Biochemist: The target is a Rap1a immunity protein domain-containing protein from Alphaproteobacteria, possibly just one domain of it.

Target sequence: MMKFNKSLFCMVLTLSAQGLQAQDSEGMKLTSDGRFPMVEELCGLVIGDAFAKLTMLKRQNGSPMSEVMADALDADKTFGLSGTMREMVIDAYERPRFSTKEHRERAVADFANEWMLSCYKAQR

Starting minibinder sequence: PMSKKNREALRRLKKFLRKIEKQIKKREKDADDDDDDDDNDEEISLLEKLKKFVKRLIKKIEAAA

In silico complex, binder last:
């Protein structure tokens, strides 16, 4: 059984947070080691407002899972997220697809908030 | 002046940025084809946020060199 869980996600986030205090001008530790320079950029922007919303938007619009997964794996490699994006795509495709615009928009927002919340909880 | 790891990170980030820009152009072209497209507009908005973030990372690496 290989499922990246939220514990793996925590480890990536911890490394990003540890780089903040002493290495702000050295935020390149993220790019050197795949770590992010700030927790709020990882959890709020990258995970929540960008990747989670994009992933569920594509799910709700009927994109094939293979296309969404290919982009997710590329993002995992580019940002060093240790399979977090792969797990996010699996989670999105386990959820229902809705027929009305209002329900699709709520699904996107809820999905993003759940992933953002999990990301912030991992920081504690 | 720049470390090997930072040059590789820049290469990966710039490649990713080009992919984002291509996706934005494609969605803009699809919207011009008279599709009913609040969904294209939302995807473009999200891609622009991601593009902005990637550009900031690239700028930080280049400034540190």
């Amino acid at each position: 059984m290989m499922k990246f869980n939220k514990s793996l996600f925590c480890m990536v986030l911890t490394l990003s947070a540890q780089g903040l205090q002493a290495q702000d001008s050295e935020g390149m530790k993220l790019t050197s080691d795949g770590r992010f320079p700030m927790v709020e950029e990882l959890c709020g922007l990258v995970i929540g407002d960008a990747f989670a919303k994009l992933t569920m938007l594509k799910r709700q619009n009927g994109s094939p899972m293979s296309e969404v997964m290919a982009d997710a794996l590329d993002a995992d490699k580019t940002f060093g997220l240790s399979g977090t994006m792969r797990e996010m795509v699996i989670d999105a495709y386990e959820r229902p697809r809705f027929s009305t615009k209002e329900h699709r928009e709520r699904a996107v927002a809820d999905f993003a908030n759940e992933w953002m919340l999990s990301c912030y909880k991992a920081q504690r | 002046p720049m470390s090997k790891k930072n040059r590789e990170a820049l290469r990966r980030l710039k490649k990713f940025l080009r992919k984002i820009e291509k996706q934005i152009k494609k969605r803009e072209k699809d919207a011009d084809d008279d599709d009913d497209d609040d969904d294209n507009d939302e995807e473009i908005s999200l891609l622009e946020k991601l593009k902005k973030f990637v550009k900031r990372l690239i700028k930080k690496i280049e400034a540190a060199a």

Structural biologist: Every structure and binding effect we discuss is computed rather than measured.

Biochemist: The first round is Arg12→Thr, in the binder's first helix, where the arginine only grazes the target's Lys77 and Thr78. What happens?

Structural biologist: Predicted affinity falls, so the starting design remains the current lead. The threonine settles against the target's Thr78, and binder Phe16 reaches the target's Asp74, but binder Asp38 stops packing against the target's Lys101. Threonine is less comfortable in a helix than arginine, which may contribute.

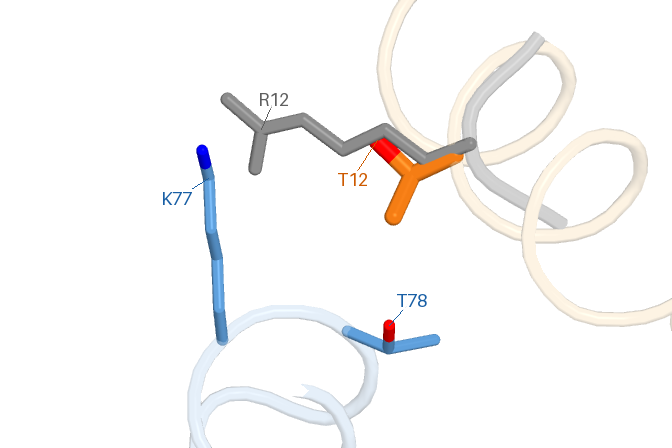
Arg12→Thr beside the target's Lys77 and Thr78, with the old side chain gray, the new one orange and target residues blue. The close-ups each come from a single predicted structure, whose polar contacts are dashed; the text follows the consensus of the predictions, so the two can differ.

Biochemist: In the binder's second helix, Leu50 rests on the target's Ala50 and Phe51. How does Leu50→Ile do?

Structural biologist: It comes out ahead in the prediction and becomes the current lead. Isoleucine keeps the same partners. Elsewhere, binder Glu43 meets the target's Leu54 and binder Phe16 its Asp74, while binder Asp38 loses its packing on the target's Lys101. Branching closer to the backbone may suit this hydrophobic patch better.

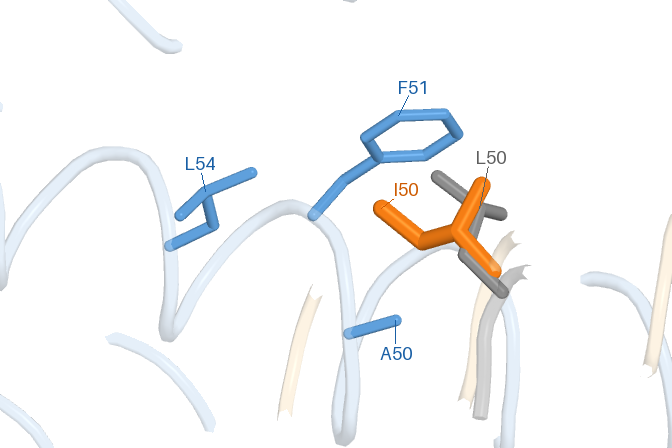
Leu50→Ile with the target's Ala50, Phe51 and Leu54.

Biochemist: One turn along, binder Val54 leans on the target's Phe79. What about Val54→Met?

Structural biologist: Predicted affinity falls sharply, and valine stays. Methionine still touches Phe79, but binder Phe16 loses the target's Phe51. The longer side chain probably crowds the place where both binder helices meet the target.

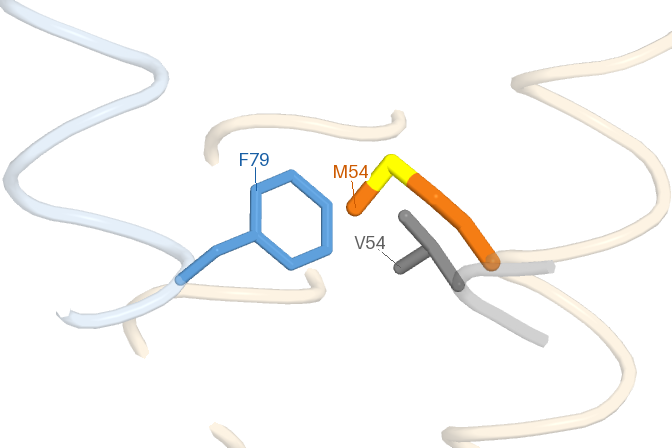
Val54→Met next to the target's Phe79.

Biochemist: And Leu46→Phe? That second-helix leucine lies against the target's Lys53 and Leu54.

Structural biologist: This one comes out far behind in the prediction and is dropped. The ring keeps those partners and adds the target's Leu57, which binder Glu42 gives up. Glu42 now sits near the target's Glu105, another negative charge, although binder Lys49 escapes a similar encounter with the target's Lys53. The ring seems to gain its contact by displacing a neighbor.

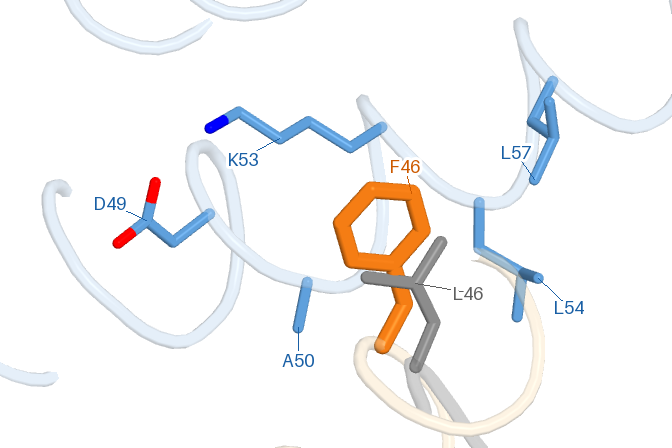
Leu46→Phe among the target's Asp49, Ala50, Lys53, Leu54 and Leu57.

Biochemist: Binder Asp32, in the first helix, has no steady contact with the target. What does Asp32→Glu do?

Structural biologist: Predicted affinity is essentially unchanged, and the current lead stands. Glutamate carries the same charge and finds no lasting partner either.

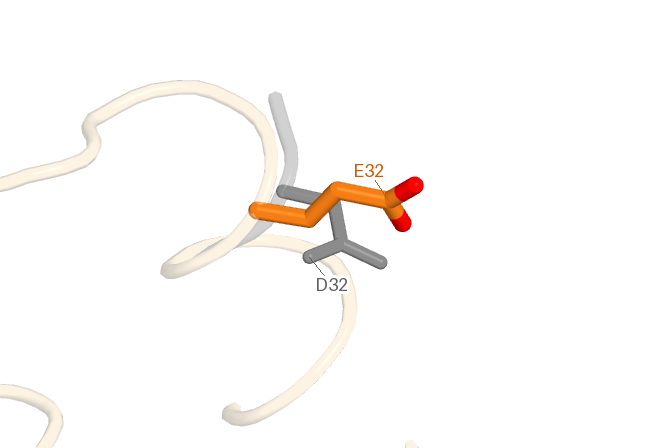
Asp32→Glu, with no target residue near enough to draw.

Biochemist: Back to binder Val54, on the target's Phe79. How does Val54→Thr fare?

Structural biologist: Predicted affinity rises, making this the current lead, with Ile50 and Thr54 together. Threonine only brushes Phe79, while binder Leu13 gains the target's Thr78 and binder Lys49 is no longer close to the target's like-charged Lys53. Threonine has valine's shape with a hydroxyl replacing a methyl, and its lighter touch may let the surrounding residues settle.

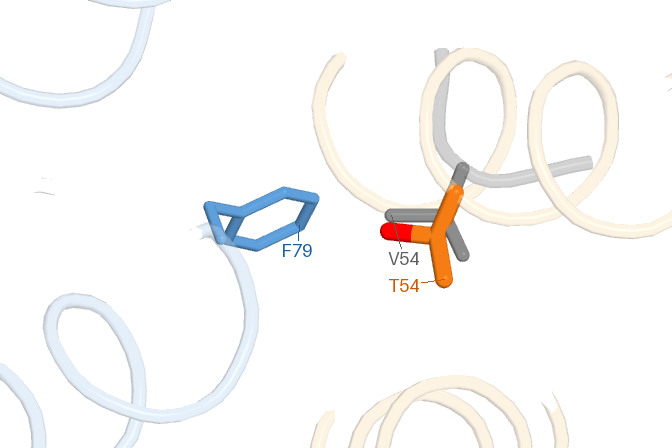
Val54→Thr next to the target's Phe79.

Biochemist: Next is Ile50→His, where the binder's isoleucine sits on the target's Ala50 and Phe51.

Structural biologist: It comes out far behind in the prediction, so Ile50 stays. The complex cannot be placed with confidence, which leaves no new contacts to trust. A polar ring is plausibly a poor match for a patch that accepts leucine and isoleucine.

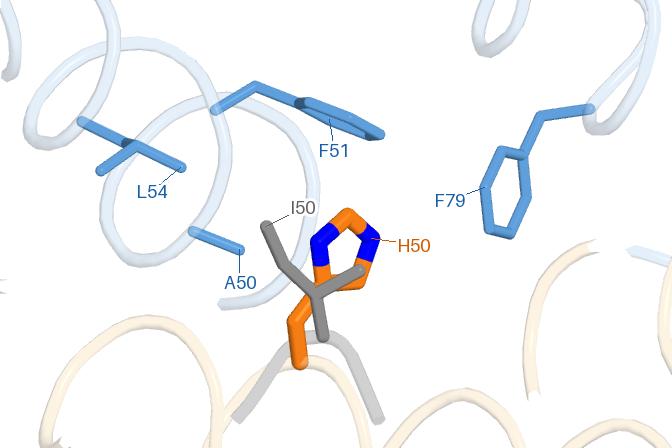
Ile50→His with the target's Ala50, Phe51, Leu54 and Phe79.

Biochemist: In the first helix, binder Phe16 spreads across the target's Phe51, Asp74, Ala75, Thr78 and Phe79. What comes of Phe16→Asn?

Structural biologist: Predicted affinity holds about level, and we keep the current lead. Asparagine still touches Thr78 and Phe79, and it hydrogen-bonds to Asp74. Binder Phe53 picks up the target's Phe36 and Leu45, while binder Ile50 loses the target's Ala50 and binder Lys49 again nears its Lys53. The hydrogen bond and repacking may offset the missing ring.

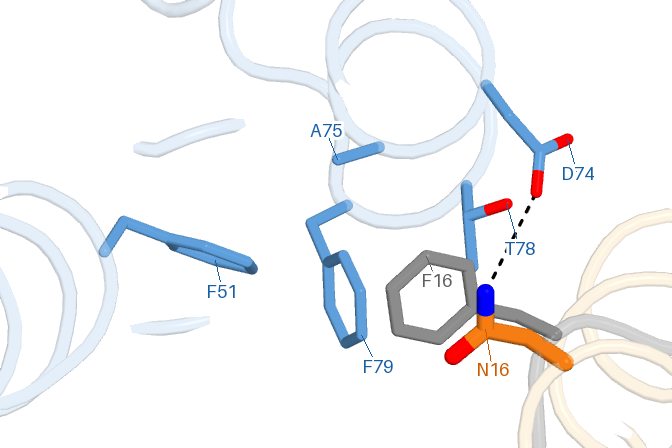
Phe16→Asn among the target's Phe51, Asp74, Ala75, Thr78 and Phe79.

Biochemist: Binder Thr54 makes only glancing contact with the target's Phe79. What about Thr54→Ile?

Structural biologist: Predicted affinity falls, and threonine is retained. Isoleucine does pack against Phe79, but the binder shifts on the target. Taken with methionine and valine, this suggests that added hydrophobic bulk here disturbs the fit more than it helps.

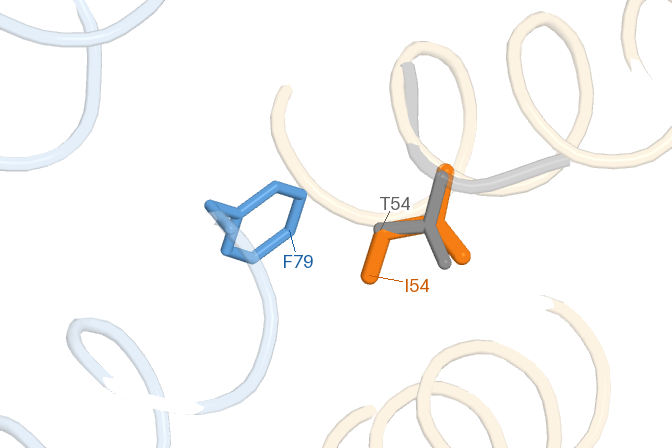
Thr54→Ile next to the target's Phe79.

Biochemist: Late in the second helix, binder Arg56 forms a salt bridge with the target's Glu41. How does Arg56→Phe turn out?

Structural biologist: There is a large fall in predicted affinity, so Arg56 stays. Phenylalanine lies against Glu41 but cannot pair with its charge, and the binder moves. The salt bridge likely helps hold this end of the helix in position.

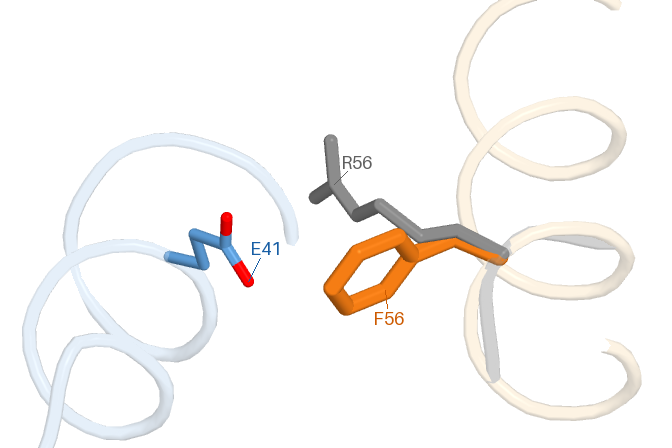
Arg56→Phe by the target's Glu41, with the old binder overlaid on the new pose.

Biochemist: Near the start of the first helix, binder Asn6 has no lasting target contact. And Asn6→Tyr?

Structural biologist: It comes out roughly even in the prediction and is not adopted. The binder shifts, and tyrosine packs on the target's Leu30 and hydrogen-bonds to its backbone. Binder Lys5 also touches the target's Leu30 and Gly34 and bonds to its Thr31 backbone, while binder Leu13 loses the target's Thr78. The new contacts may merely compensate for the shift.

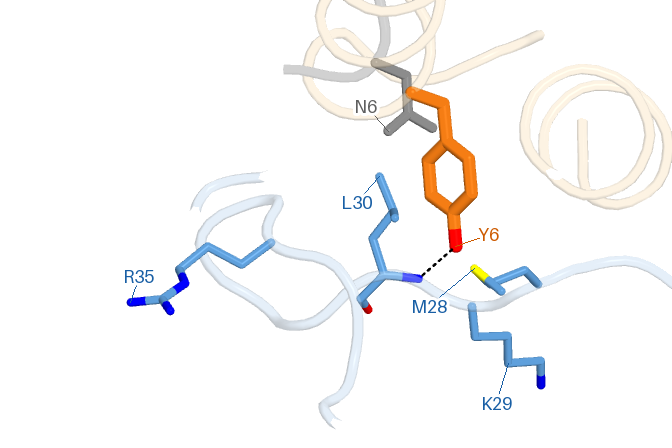
Asn6→Tyr near the target's Met28, Lys29, Leu30 and Arg35.

Biochemist: Now Phe16→Tyr, again at the binder ring that covers the target's Phe51, Asp74, Ala75, Thr78 and Phe79.

Structural biologist: Tyrosine comes out ahead in the prediction and joins Ile50 and Thr54 in the current lead. It keeps Ala75, Thr78 and Phe79 but no longer packs on Phe51 or Asp74, so the contacts don't explain the gain. Since asparagine is also tolerated, this partly polar site may welcome a polar group, though no hydrogen bond appears for tyrosine.

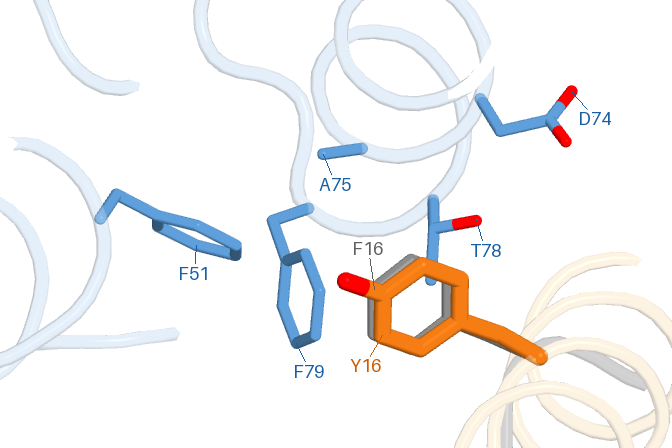
Phe16→Tyr among the target's Phe51, Asp74, Ala75, Thr78 and Phe79.

Biochemist: Early in the second helix, binder Asp38 pairs with the target's Lys101. Does Asp38→Glu make a difference?

Structural biologist: Hardly any in predicted affinity, so aspartate stays. Glutamate makes the same salt bridge, and the flexible lysine can presumably accommodate either length.

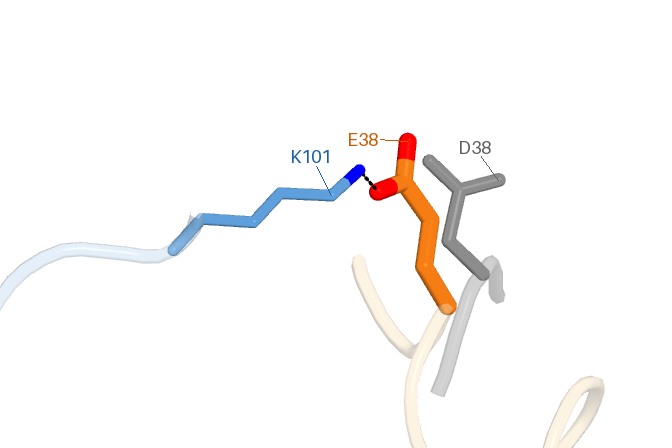
Asp38→Glu with the target's Lys101.

Biochemist: Asp41→Lys reverses a charge in that binder helix, at a residue with no steady target partner. What follows?

Structural biologist: Predicted affinity stays about where it is, as does the current lead. Lysine also makes no lasting contact, so the target appears indifferent to this charge.

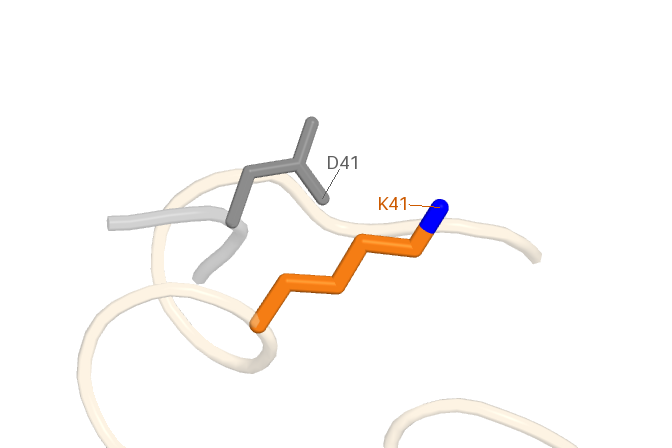
Asp41→Lys, with no target residue within drawing range.

Biochemist: Its binder neighbor Asn40 also lacks a steady contact. How about Asn40→Ala?

Structural biologist: The two designs are about level in the prediction, and asparagine remains. Alanine doesn't engage the target either. Binder Glu43 loses its packing on the target's Leu54, apparently at little cost.

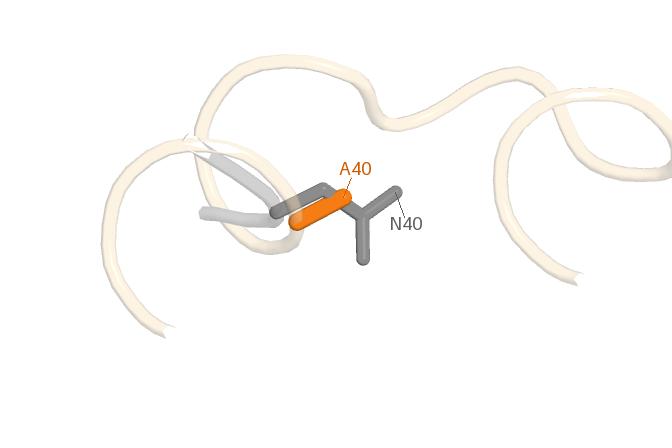
Asn40→Ala, with no target residue close enough to show.

Biochemist: Binder Tyr16 rests on the target's Ala75, Thr78 and Phe79. What does Tyr16→Leu give?

Structural biologist: Predicted affinity falls steeply, so we keep tyrosine. Leucine holds Thr78 and Phe79 but loses Ala75. Binder Arg12 now packs on the target's Lys77 and Thr78, and binder Gln23 hydrogen-bonds to its Asp71, without making up the loss. Leucine offers neither the broad ring of phenylalanine and tyrosine nor the hydrogen bonding of asparagine, which may be why it suffers.

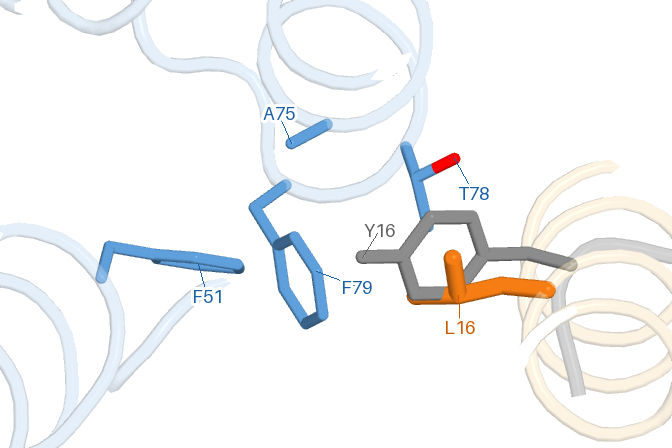
Tyr16→Leu with the target's Phe51, Ala75, Thr78 and Phe79.

Biochemist: We return to binder Leu46, against the target's Lys53 and Leu54, with Leu46→Asn.

Structural biologist: That comes out far behind in the prediction, and leucine stays. Asparagine keeps Leu54 but loses Lys53, while binder Leu47 and Lys49 gain packing on the target's Leu54 and Asp49, respectively. Given phenylalanine's result, the site seems to need a medium-sized hydrophobic group to cover the target's leucine and the carbon stem of its lysine.

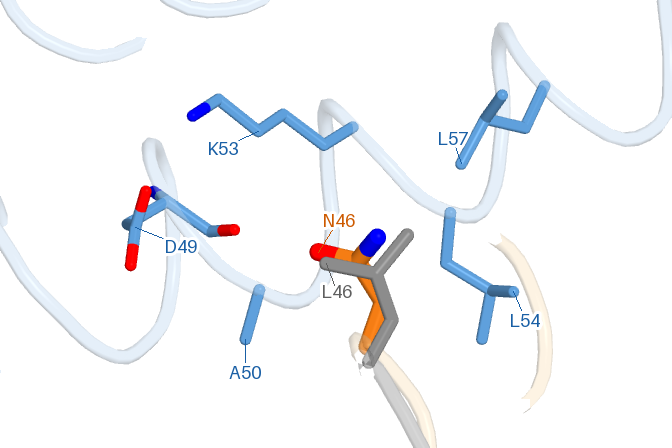
Leu46→Asn among the target's Asp49, Ala50, Lys53, Leu54 and Leu57.

Biochemist: In the second helix, binder Phe53 nestles among the target's Phe36, Leu45, Val46, Phe51 and Phe79. What about Phe53→Leu?

Structural biologist: Predicted affinity falls, and the change is set aside. Of those partners, leucine retains only Val46 and Phe79. It probably cannot fill the space the way a flat ring does.

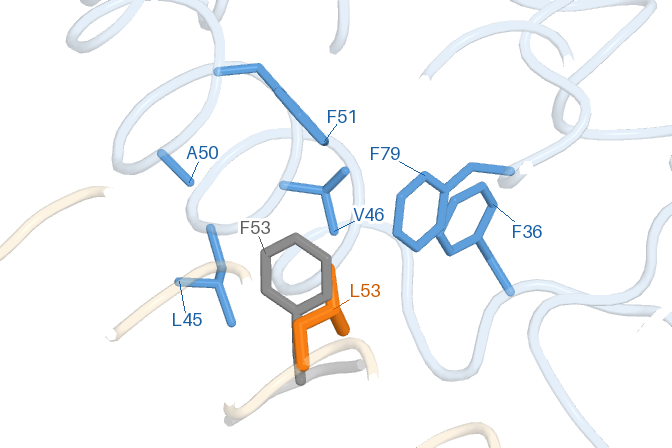
Phe53→Leu among the target's Phe36, Leu45, Val46, Ala50, Phe51 and Phe79.

Biochemist: And Phe53→His, starting from the same binder phenylalanine in that hydrophobic cluster?

Structural biologist: Predicted affinity is about the same, so the current lead stands. Histidine keeps just the target's Leu45 and Val46. Binder Lys49 gains packing on the target's Asp49, and binder Ile50 loses the target's Ala50. Histidine sheds contacts as leucine does, so their loss alone explains neither result, and ring shape may matter more.

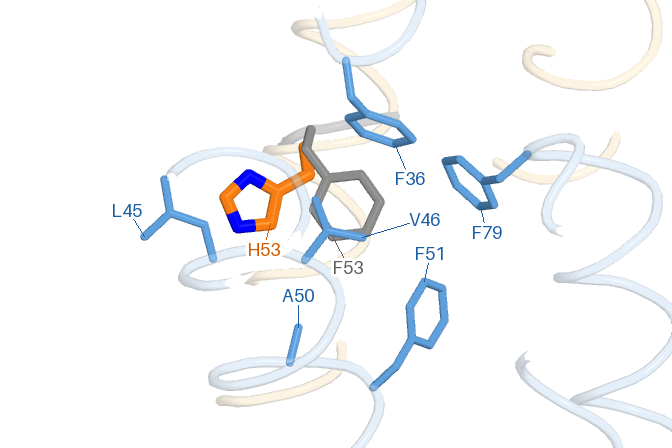
Phe53→His among the target's Phe36, Leu45, Val46, Ala50, Phe51 and Phe79.

Biochemist: Which design is best overall?

Structural biologist: The one carrying Leu50→Ile, Val54→Thr and Phe16→Tyr. It comes out far ahead of the starting design in the prediction, and its interface is modelled with confidence.

Final sequence: PMSKKNREALRRLKKYLRKIEKQIKKREKDADDDDDDDDNDEEISLLEKIKKFTKRLIKKIEAAA

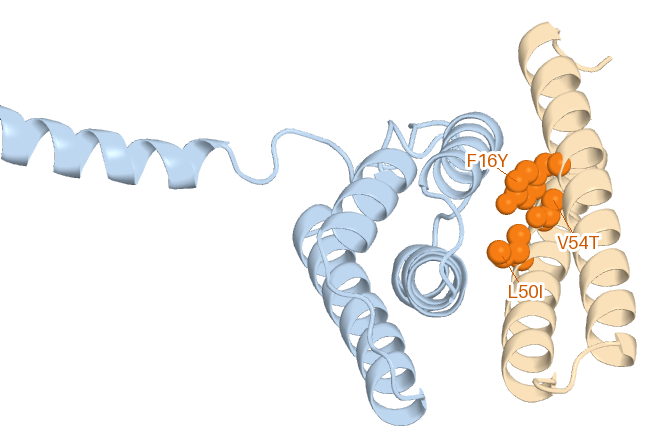
The whole final complex, with the target pale blue, the binder pale orange and the side chains that differ from the start as orange spheres.

Biochemist: So what does this target want from a binder?

Structural biologist: The predictions favor a closely fitted hydrophobic center. On the binder's second helix, that means leucine at 46 against the target's Lys53 and Leu54, isoleucine at 50 on its Ala50 and Phe51, and a ring at 53, either phenylalanine or histidine, by its Leu45 and Val46. Position 54 does best with a small threonine that sits lightly on the target's Phe79. On the first helix, tyrosine is favored at 16, over the target's Ala75, Thr78 and Phe79. Binder Leu13 and Leu57 also pack on Phe79, though neither is varied here.

Around that center, the predictions favor keeping binder Arg56 paired with the target's Glu41. Binder Lys19, Glu43 and Lys49 form untested salt bridges to the target's Asp74, Lys58 and Asp49, respectively, and either acidic residue at binder position 38 serves the target's Lys101. Binder positions 6, 32, 40 and 41 tolerate the changes tried without benefiting.

The predictions argue against phenylalanine or asparagine at binder position 46, histidine at 50, larger hydrophobic residues at 54, leucine at 16 or 53, threonine at 12 and phenylalanine at 56. Extra contacts alone do not raise predicted affinity, and this surface seems to reward side chains that fit without pushing their neighbors aside.